The target was the anti-sigma factor antagonist from an Armatimonadota bacterium, possibly a single domain of it.

Target sequence: MNFSVETYRLENGMPVVKLGGEVDVYTTPKMKEQLASLIESGSQRIAVDLSEVNYFDSTALGALIGALRRVKEQEGSILVIGAQPRVRRVFEVTGLDGVFEMYESADQVSKL

Starting minibinder sequence: MEEEIFDLGERLEDQGEFLVVLRRAVRRYRRAVRQGSPPAPQRARVLRELLRQFIRDLRVFAEELEREAREAQ

Computed backbone of the complex, before any changes:
Amino acid sequence: MNFSVETYRLENGMPVVKLGGEVDVYTTPKMKEQLASLIESGSQRIAVDLSEVNYFDSTALGALIGALRRVKEQEGSILVIGAQPRVRRVFEVTGLDGVFEMYESADQVSKL
Amino acid sequence: MEEEIFDLGERLEDQGEFLVVLRRAVRRYRRAVRQGSPPAPQRARVLRELLRQFIRDLRVFAEELEREAREAQ
């Protein structure tokens, strides 16, 4: 149980923040820390892997939107990988599937 | 280490960003209803759930501010 966060790099050098479990008001700070560290170090393109996330709530969404705003100030972007159907539905209902570039797998992102 | 954590002002900024997104989603939903093209009921349930989650976020934030105020005395 359950929440996990792991940061690693793809072969193309892109950092990935991989989350697992539930991302909510209590666990979002850990996601924010990893994103902030990457943004502050100058990363322009960051992938957030949600493939093992079964719950991604409004707090998590707000933090992700805030991180996107920050990375765009340095002309970067945040990519979302592997959102499961329940989580993807949340992006769709909010229109955030038109704001974040969404991919089904890390393999797709590693080709960029 | 802990000095690298964003302050509570940034958290409030995140909450504001989400509120803009939520407001747009709710307006879009209401517009569809007024035009006789009501969205699927599941869309309304997702929006309601997101609103309840946001209320929880704000409540937790307020509790944290109160705790910090007590510790600053």

None of these binders was made or tested; all structures and binding effects are computed predictions.

## Mutant 1

Summary for E10A, V46S, L47M and F54N: a predicted setback relative to the starting design. On the binder's second helix, V46 had rested against target V90 and V93, whereas S46 kept only V93. M47 preserved the contact with target V93, N54 preserved the backbone hydrogen bond to target S58, and position 10 stayed peripheral. A polar serine probably suited the valine patch poorly, although no swap was isolated.

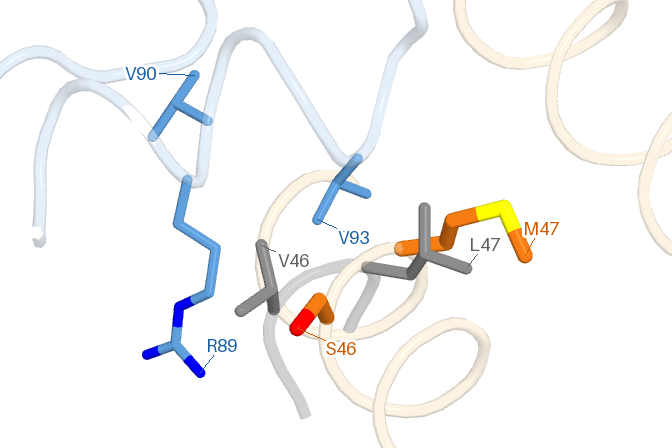
V46S and L47M beside target R89, V90 and V93, with old side chains gray, new ones orange and target residues blue, as in all close-ups. In every panel, a dashed line is a polar contact in that particular model; the discussion ignores those that don't recur across predictions.

## Mutant 2

Incorporating E17N and Q53M was predicted to reduce affinity sharply. On the first helix, N17 hydrogen-bonded to target R69 and the G62 backbone but gave up the salt bridge that E17 had made with R69. On the second, M53 stayed near target D57 and S58 without the glutamine's hydrogen bonds to target Y55 and the S58 backbone. Either loss of polar pairing could have contributed.

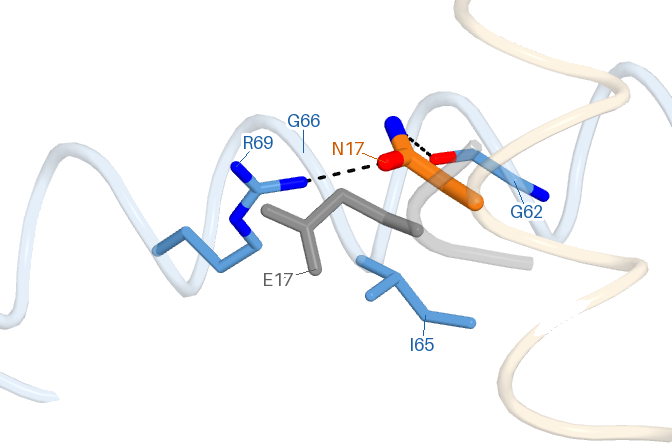
E17N with target G62, I65, G66 and R69.

## Mutant 3

R28L and R43S were flagged for a large predicted affinity loss. The arginines, one on each helix, had only grazed the target, R28 near V93 to G95 and R43 near R89 and V93. Their replacements touched even less, and binder R56 left target V25 and Y26. Such marginal contacts did not readily explain the size of the drop.

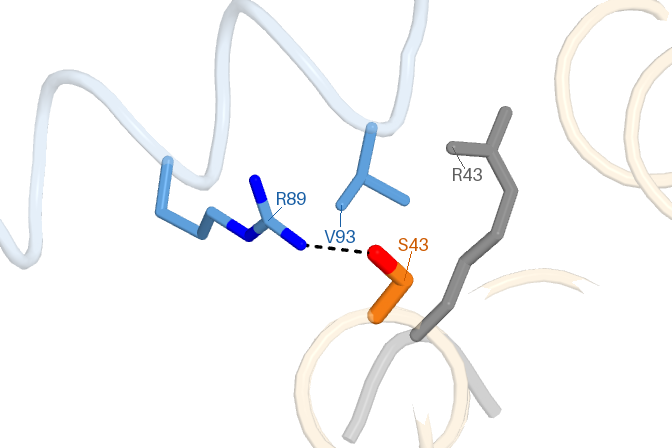
R43S near target R89 and V93.

## Mutant 4

Q53L with R56E was a major predicted setback. No reliable binding arrangement emerged. In the running best, Q53 had hydrogen-bonded to target Y55 and the S58 backbone, and R56 had lain against target V25 and Y26. Leucine could not supply those bonds, and glutamate may have been unwelcome near target D57.

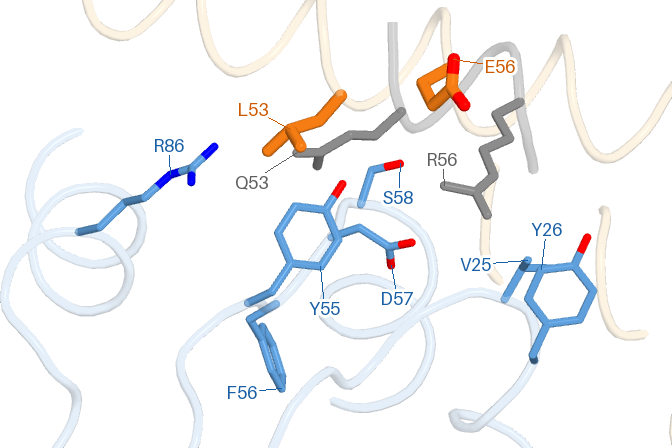
Q53L and R56E with target V25, Y26, Y55, F56, D57, S58 and R86.

## Mutant 5

Incorporating E10L alone was expected to reduce affinity. E10, on the first helix, had lightly touched target K32 and R70; L10 made a backbone hydrogen bond to K32. Farther away, binder R56 lost its contacts with target V25 and Y26. The result suggested that an acid near the two basic residues was useful even without close contact.

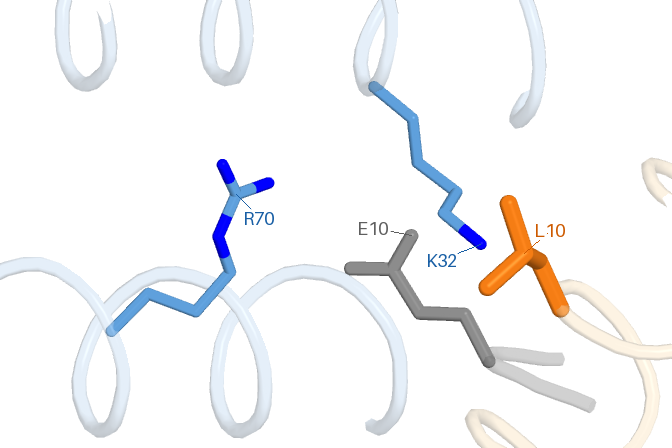
E10L near target K32 and R70.

## Mutant 6

The flag on D14A and E49L was a severe predicted affinity loss. The mutant could not be placed on the target with confidence. D14, on the first helix, had formed a salt bridge with target K32 and sat against G62 and A63, whereas E49 had only brushed target Y55. The missing salt bridge was the likelier cause, but the swaps were not separated.

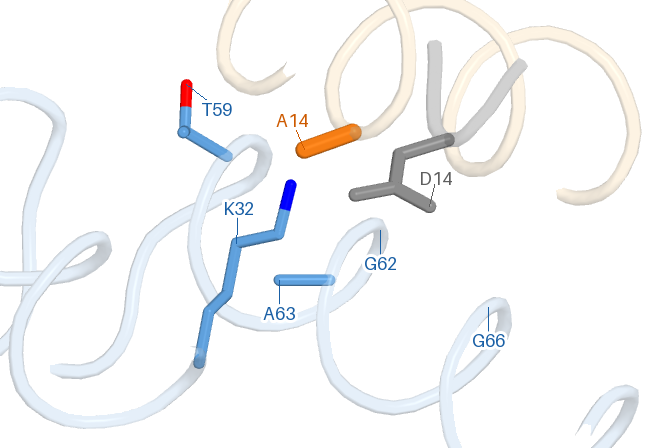
D14A with target K32, T59, G62, A63 and G66.

## Mutant 7

Summary for V21A and P39E: a predicted improvement. V21 had pressed against target I65, T94 and L96, which A21 hardly reached, while binder R24 and A25 gained contacts with target T94 and V93, respectively. The smaller side chain may have let the first helix settle closer. P39 had made no steady contact, and E39 lay near the like-charged target E92, which offered no obvious benefit. Both swaps entered the running best.

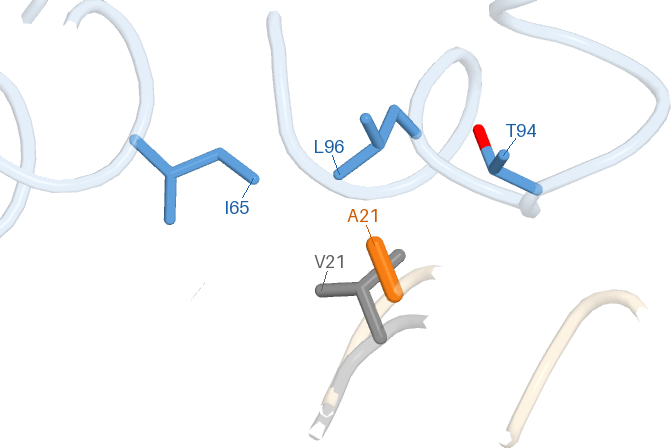
V21A facing target I65, T94 and L96.

## Mutant 8

Incorporating Q15L and A69L was predicted to weaken binding. Neither position touched the target consistently before or after. Elsewhere, the salt bridge between binder E10 and target R70 disappeared, as did the backbone hydrogen bond from binder F54 to target S58. Any effect was presumably indirect.

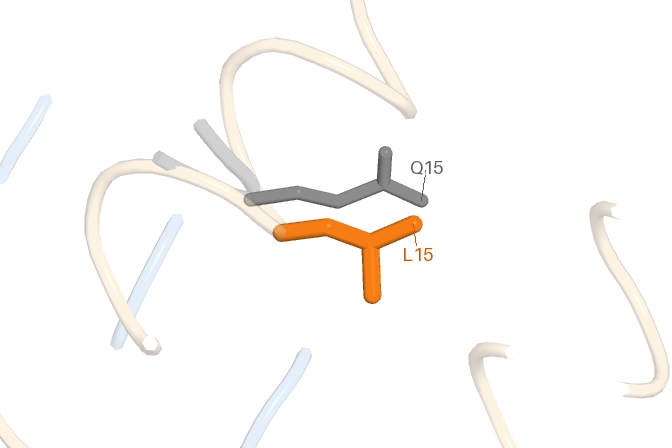
Q15L, with no target residue close enough to be drawn.

## Mutant 9

E17Y, R24E, A25G and Q42E were flagged for a predicted affinity gain. Y17 replaced the salt bridge to target R69 with a hydrogen bond and spread across target I65, G66 and R69, plausibly because a flat ring fits over a glycine in a helix. E42 kept the glutamine's contact with target R89 and added a salt bridge. E24 and G25 largely withdrew from the target's V93 to G95 stretch. All four swaps were carried forward, with their individual shares unresolved.

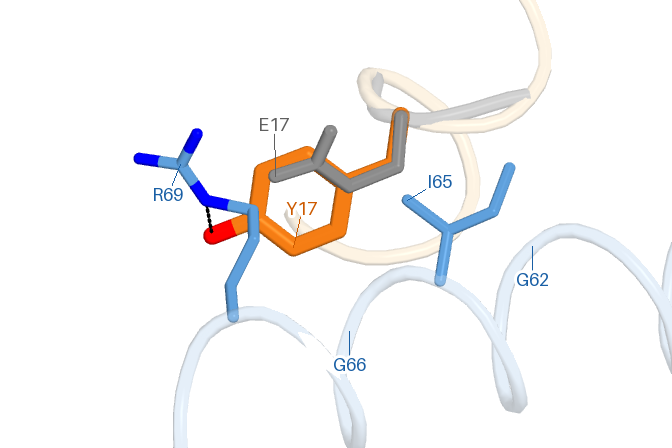
E17Y with target G62, I65, G66 and R69.

## Mutant 10

Y17W amounted to a neutral change in the predictions. Tryptophan covered the same target residues, I65, G66 and R69, without the hydrogen bond to R69. Aromatic coverage therefore seemed to matter more than the hydroxyl. The running best kept Y17.

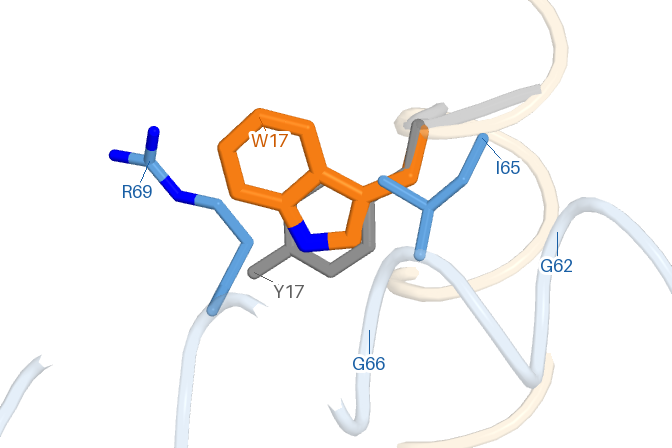
Y17W with target G62, I65, G66 and R69.

## Mutant 11

Incorporating F18Y and E49I was predicted to reduce affinity greatly. The model yielded no trustworthy complex. F18, on the first helix, had nestled against target S58 and L61, where an added hydroxyl may have lacked room or a partner. However, E49, despite only skimming target Y55, had now been made hydrophobic in two poorly faring mutants and could not be excluded as a cause.

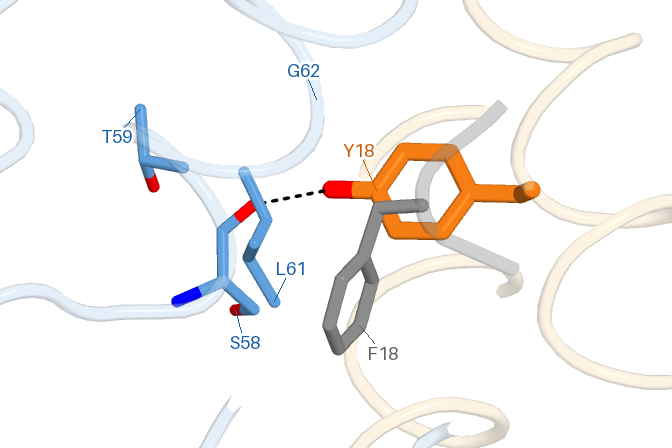
F18Y with target S58, T59, L61 and G62.

## Mutant 12

The flag on E42D was little or no predicted effect on affinity. The shorter acid on the second helix retained the salt bridge to target R89 but no longer lay along its side chain, suggesting that charge mattered more than length. Binder Q53 also lost its hydrogen bond to target Y55 at no evident cost. E42 was retained.

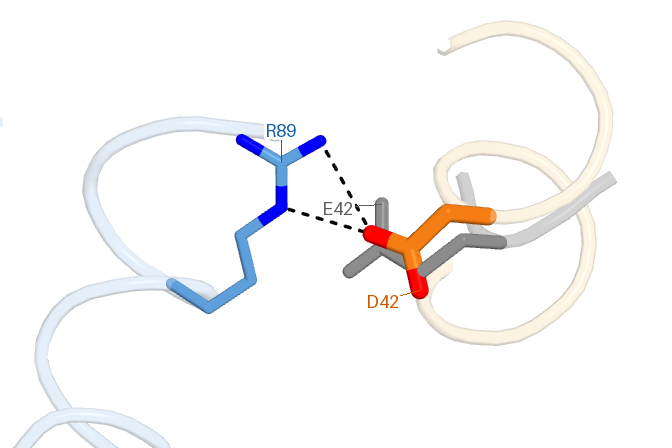
E42D beside target R89.

## Mutant 13

Summary for D57N: a predicted improvement. Binder D57, on the second helix, had touched and hydrogen-bonded to target T59. N57 contacted target V25 and T59 and hydrogen-bonded to target D57 and S58. The amide probably helped by removing a negative charge near the target's aspartate and supplying a hydrogen-bond donor. Binder R11 and Q15 also gained bonds to the target backbone at V25 and S58, respectively. This mutant became the running best.

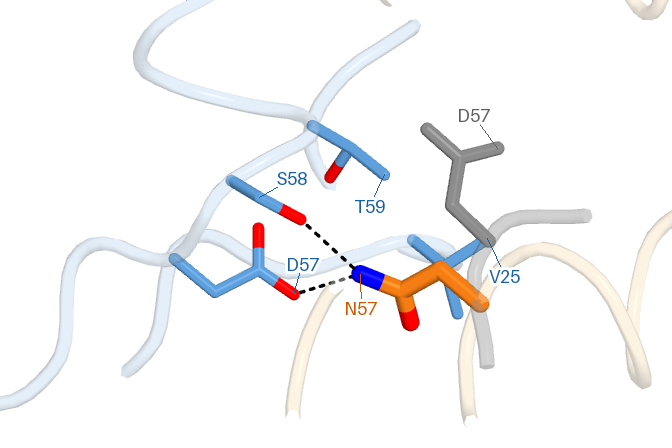
Binder D57N with target V25, D57, S58 and T59.

## Mutant 14

Incorporating I5Q, R11F, G25K and R28N was expected to lower affinity substantially. No dependable bound structure was obtained. I5, in a loop, and R11 had both touched target P29, and R11 had also bonded to the target V25 backbone. G25 had sat near target V93 and T94, and R28 against target G95. The swaps altered both ends of the first helix's footprint, so no single cause could be assigned.

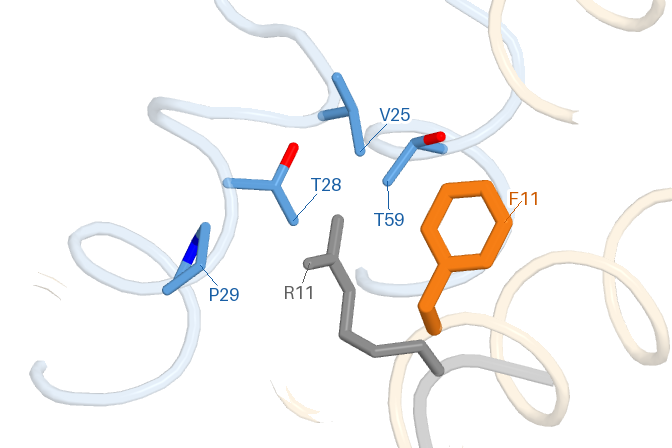
R11F with target V25, T28, P29 and T59.

## Mutant 15

A21H, E42Y, L50K and Q53K were flagged for a large predicted affinity loss. The binding geometry became uncertain. A21 and L50 had met the hydrophobic target residues L96 and V90, respectively, where a bulky histidine and a charged lysine probably fitted badly. The mutant also removed the acid paired with target R89 and the glutamine bonded to the target S58 backbone.

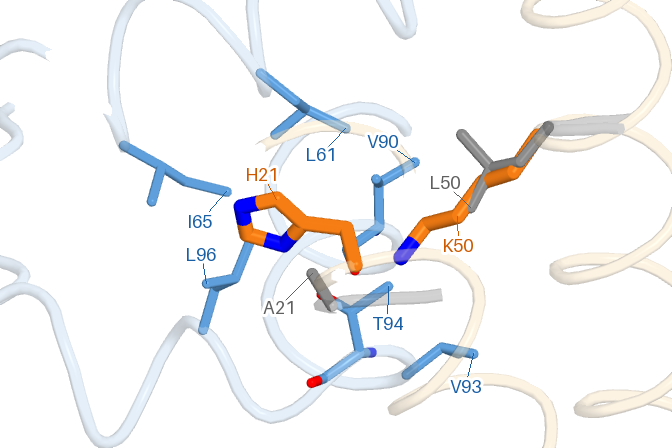
A21H and L50K, laid onto the earlier design's pose, with target L61, I65, V90, V93, T94 and L96.

## Mutant 16

R11V came out as a neutral change in predicted binding. Valine lost both the arginine's hydrogen bond to the target V25 backbone and its contact with target P29, while binder F6 gained a contact with V25. The arginine's interactions thus appeared dispensable, though the running best kept R11.

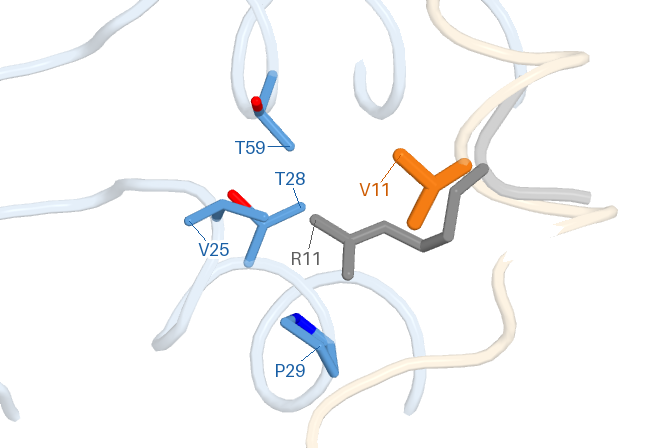
R11V with target V25, T28, P29 and T59.

## Mutant 17

Incorporating V60I was not expected to alter affinity appreciably. V60, on the second helix, had leaned on target V25 and Y26, whereas I60 engaged only V25. The extra carbon apparently added nothing useful against this loop, and the swap was not kept.

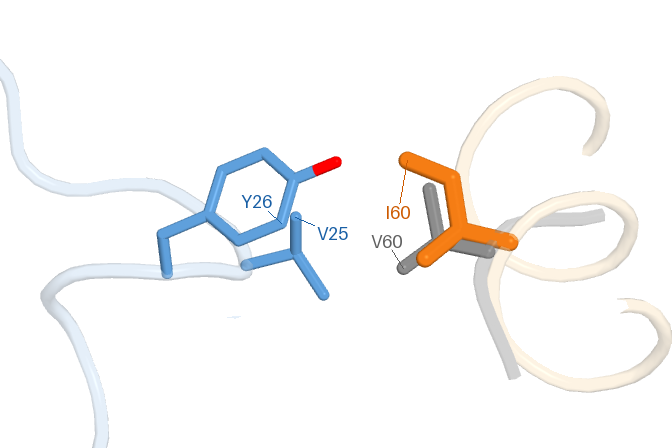
V60I beside target V25 and Y26.

## Mutant 18

The flag on E2P with V60I was essentially unchanged predicted affinity. Position 2, in the binder's N-terminal loop, made no lasting target contact as either residue. Here I60 touched both target V25 and Y26, as valine had, again suggesting that either branched side chain served. Neither swap was adopted.

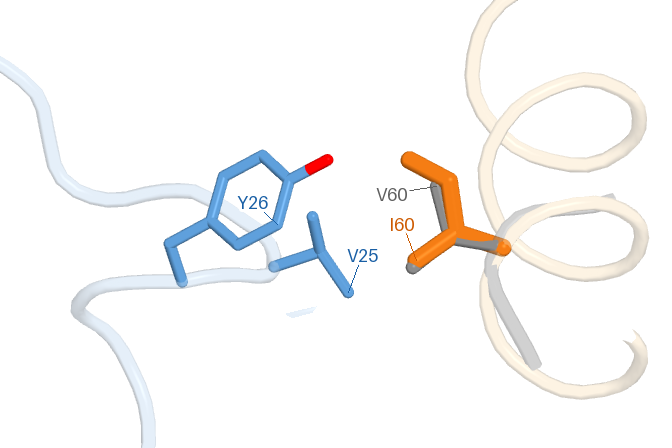
V60I in the E2P-containing mutant, beside target V25 and Y26.

## Overall best and target preferences

The best design was mutant 13, carrying E17Y, V21A, R24E, A25G, P39E, Q42E and D57N. Its interface was modelled with confidence, and it was predicted to bind far better than the starting design.

Final sequence: MEEEIFDLGERLEDQGYFLVALREGVRRYRRAVRQGSPEAPERARVLRELLRQFIRNLRVFAEELEREAREAQ

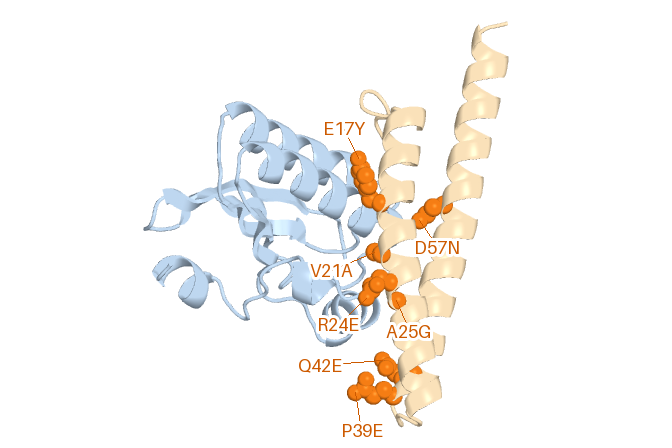
The final complex, with the target pale blue, the binder pale orange and side chains that differ from the start as orange spheres.

On the binder's first helix, the predictions favored acids at 10 and 14 facing target K32, an aromatic ring at 17 over target I65, G66 and R69, phenylalanine at 18 against target L61, and a small residue at 21 beside target L96. On the second, they favored hydrophobic residues at 46, 47 and 50 against target V90 and V93, and acids at 39 and 42, both paired with target R89 in the final model. Near target D57 and S58 they favored neutral amides, Q53 and N57, with valine or isoleucine at 60 against target V25 and Y26.

Single swaps supported the preferences at 10 and 57 and showed some latitude at 11, 17, 42 and 60; the rest relied on contacts and combined swaps. The predictions argued against an acid close to target D57, removing the acids facing target K32, placing polar or charged groups on the target's V90 and V93 patch, and replacing Q53. They also gave reason for caution with R28, R43 and E49, whose contacts were slight but whose replacement always accompanied a large predicted loss.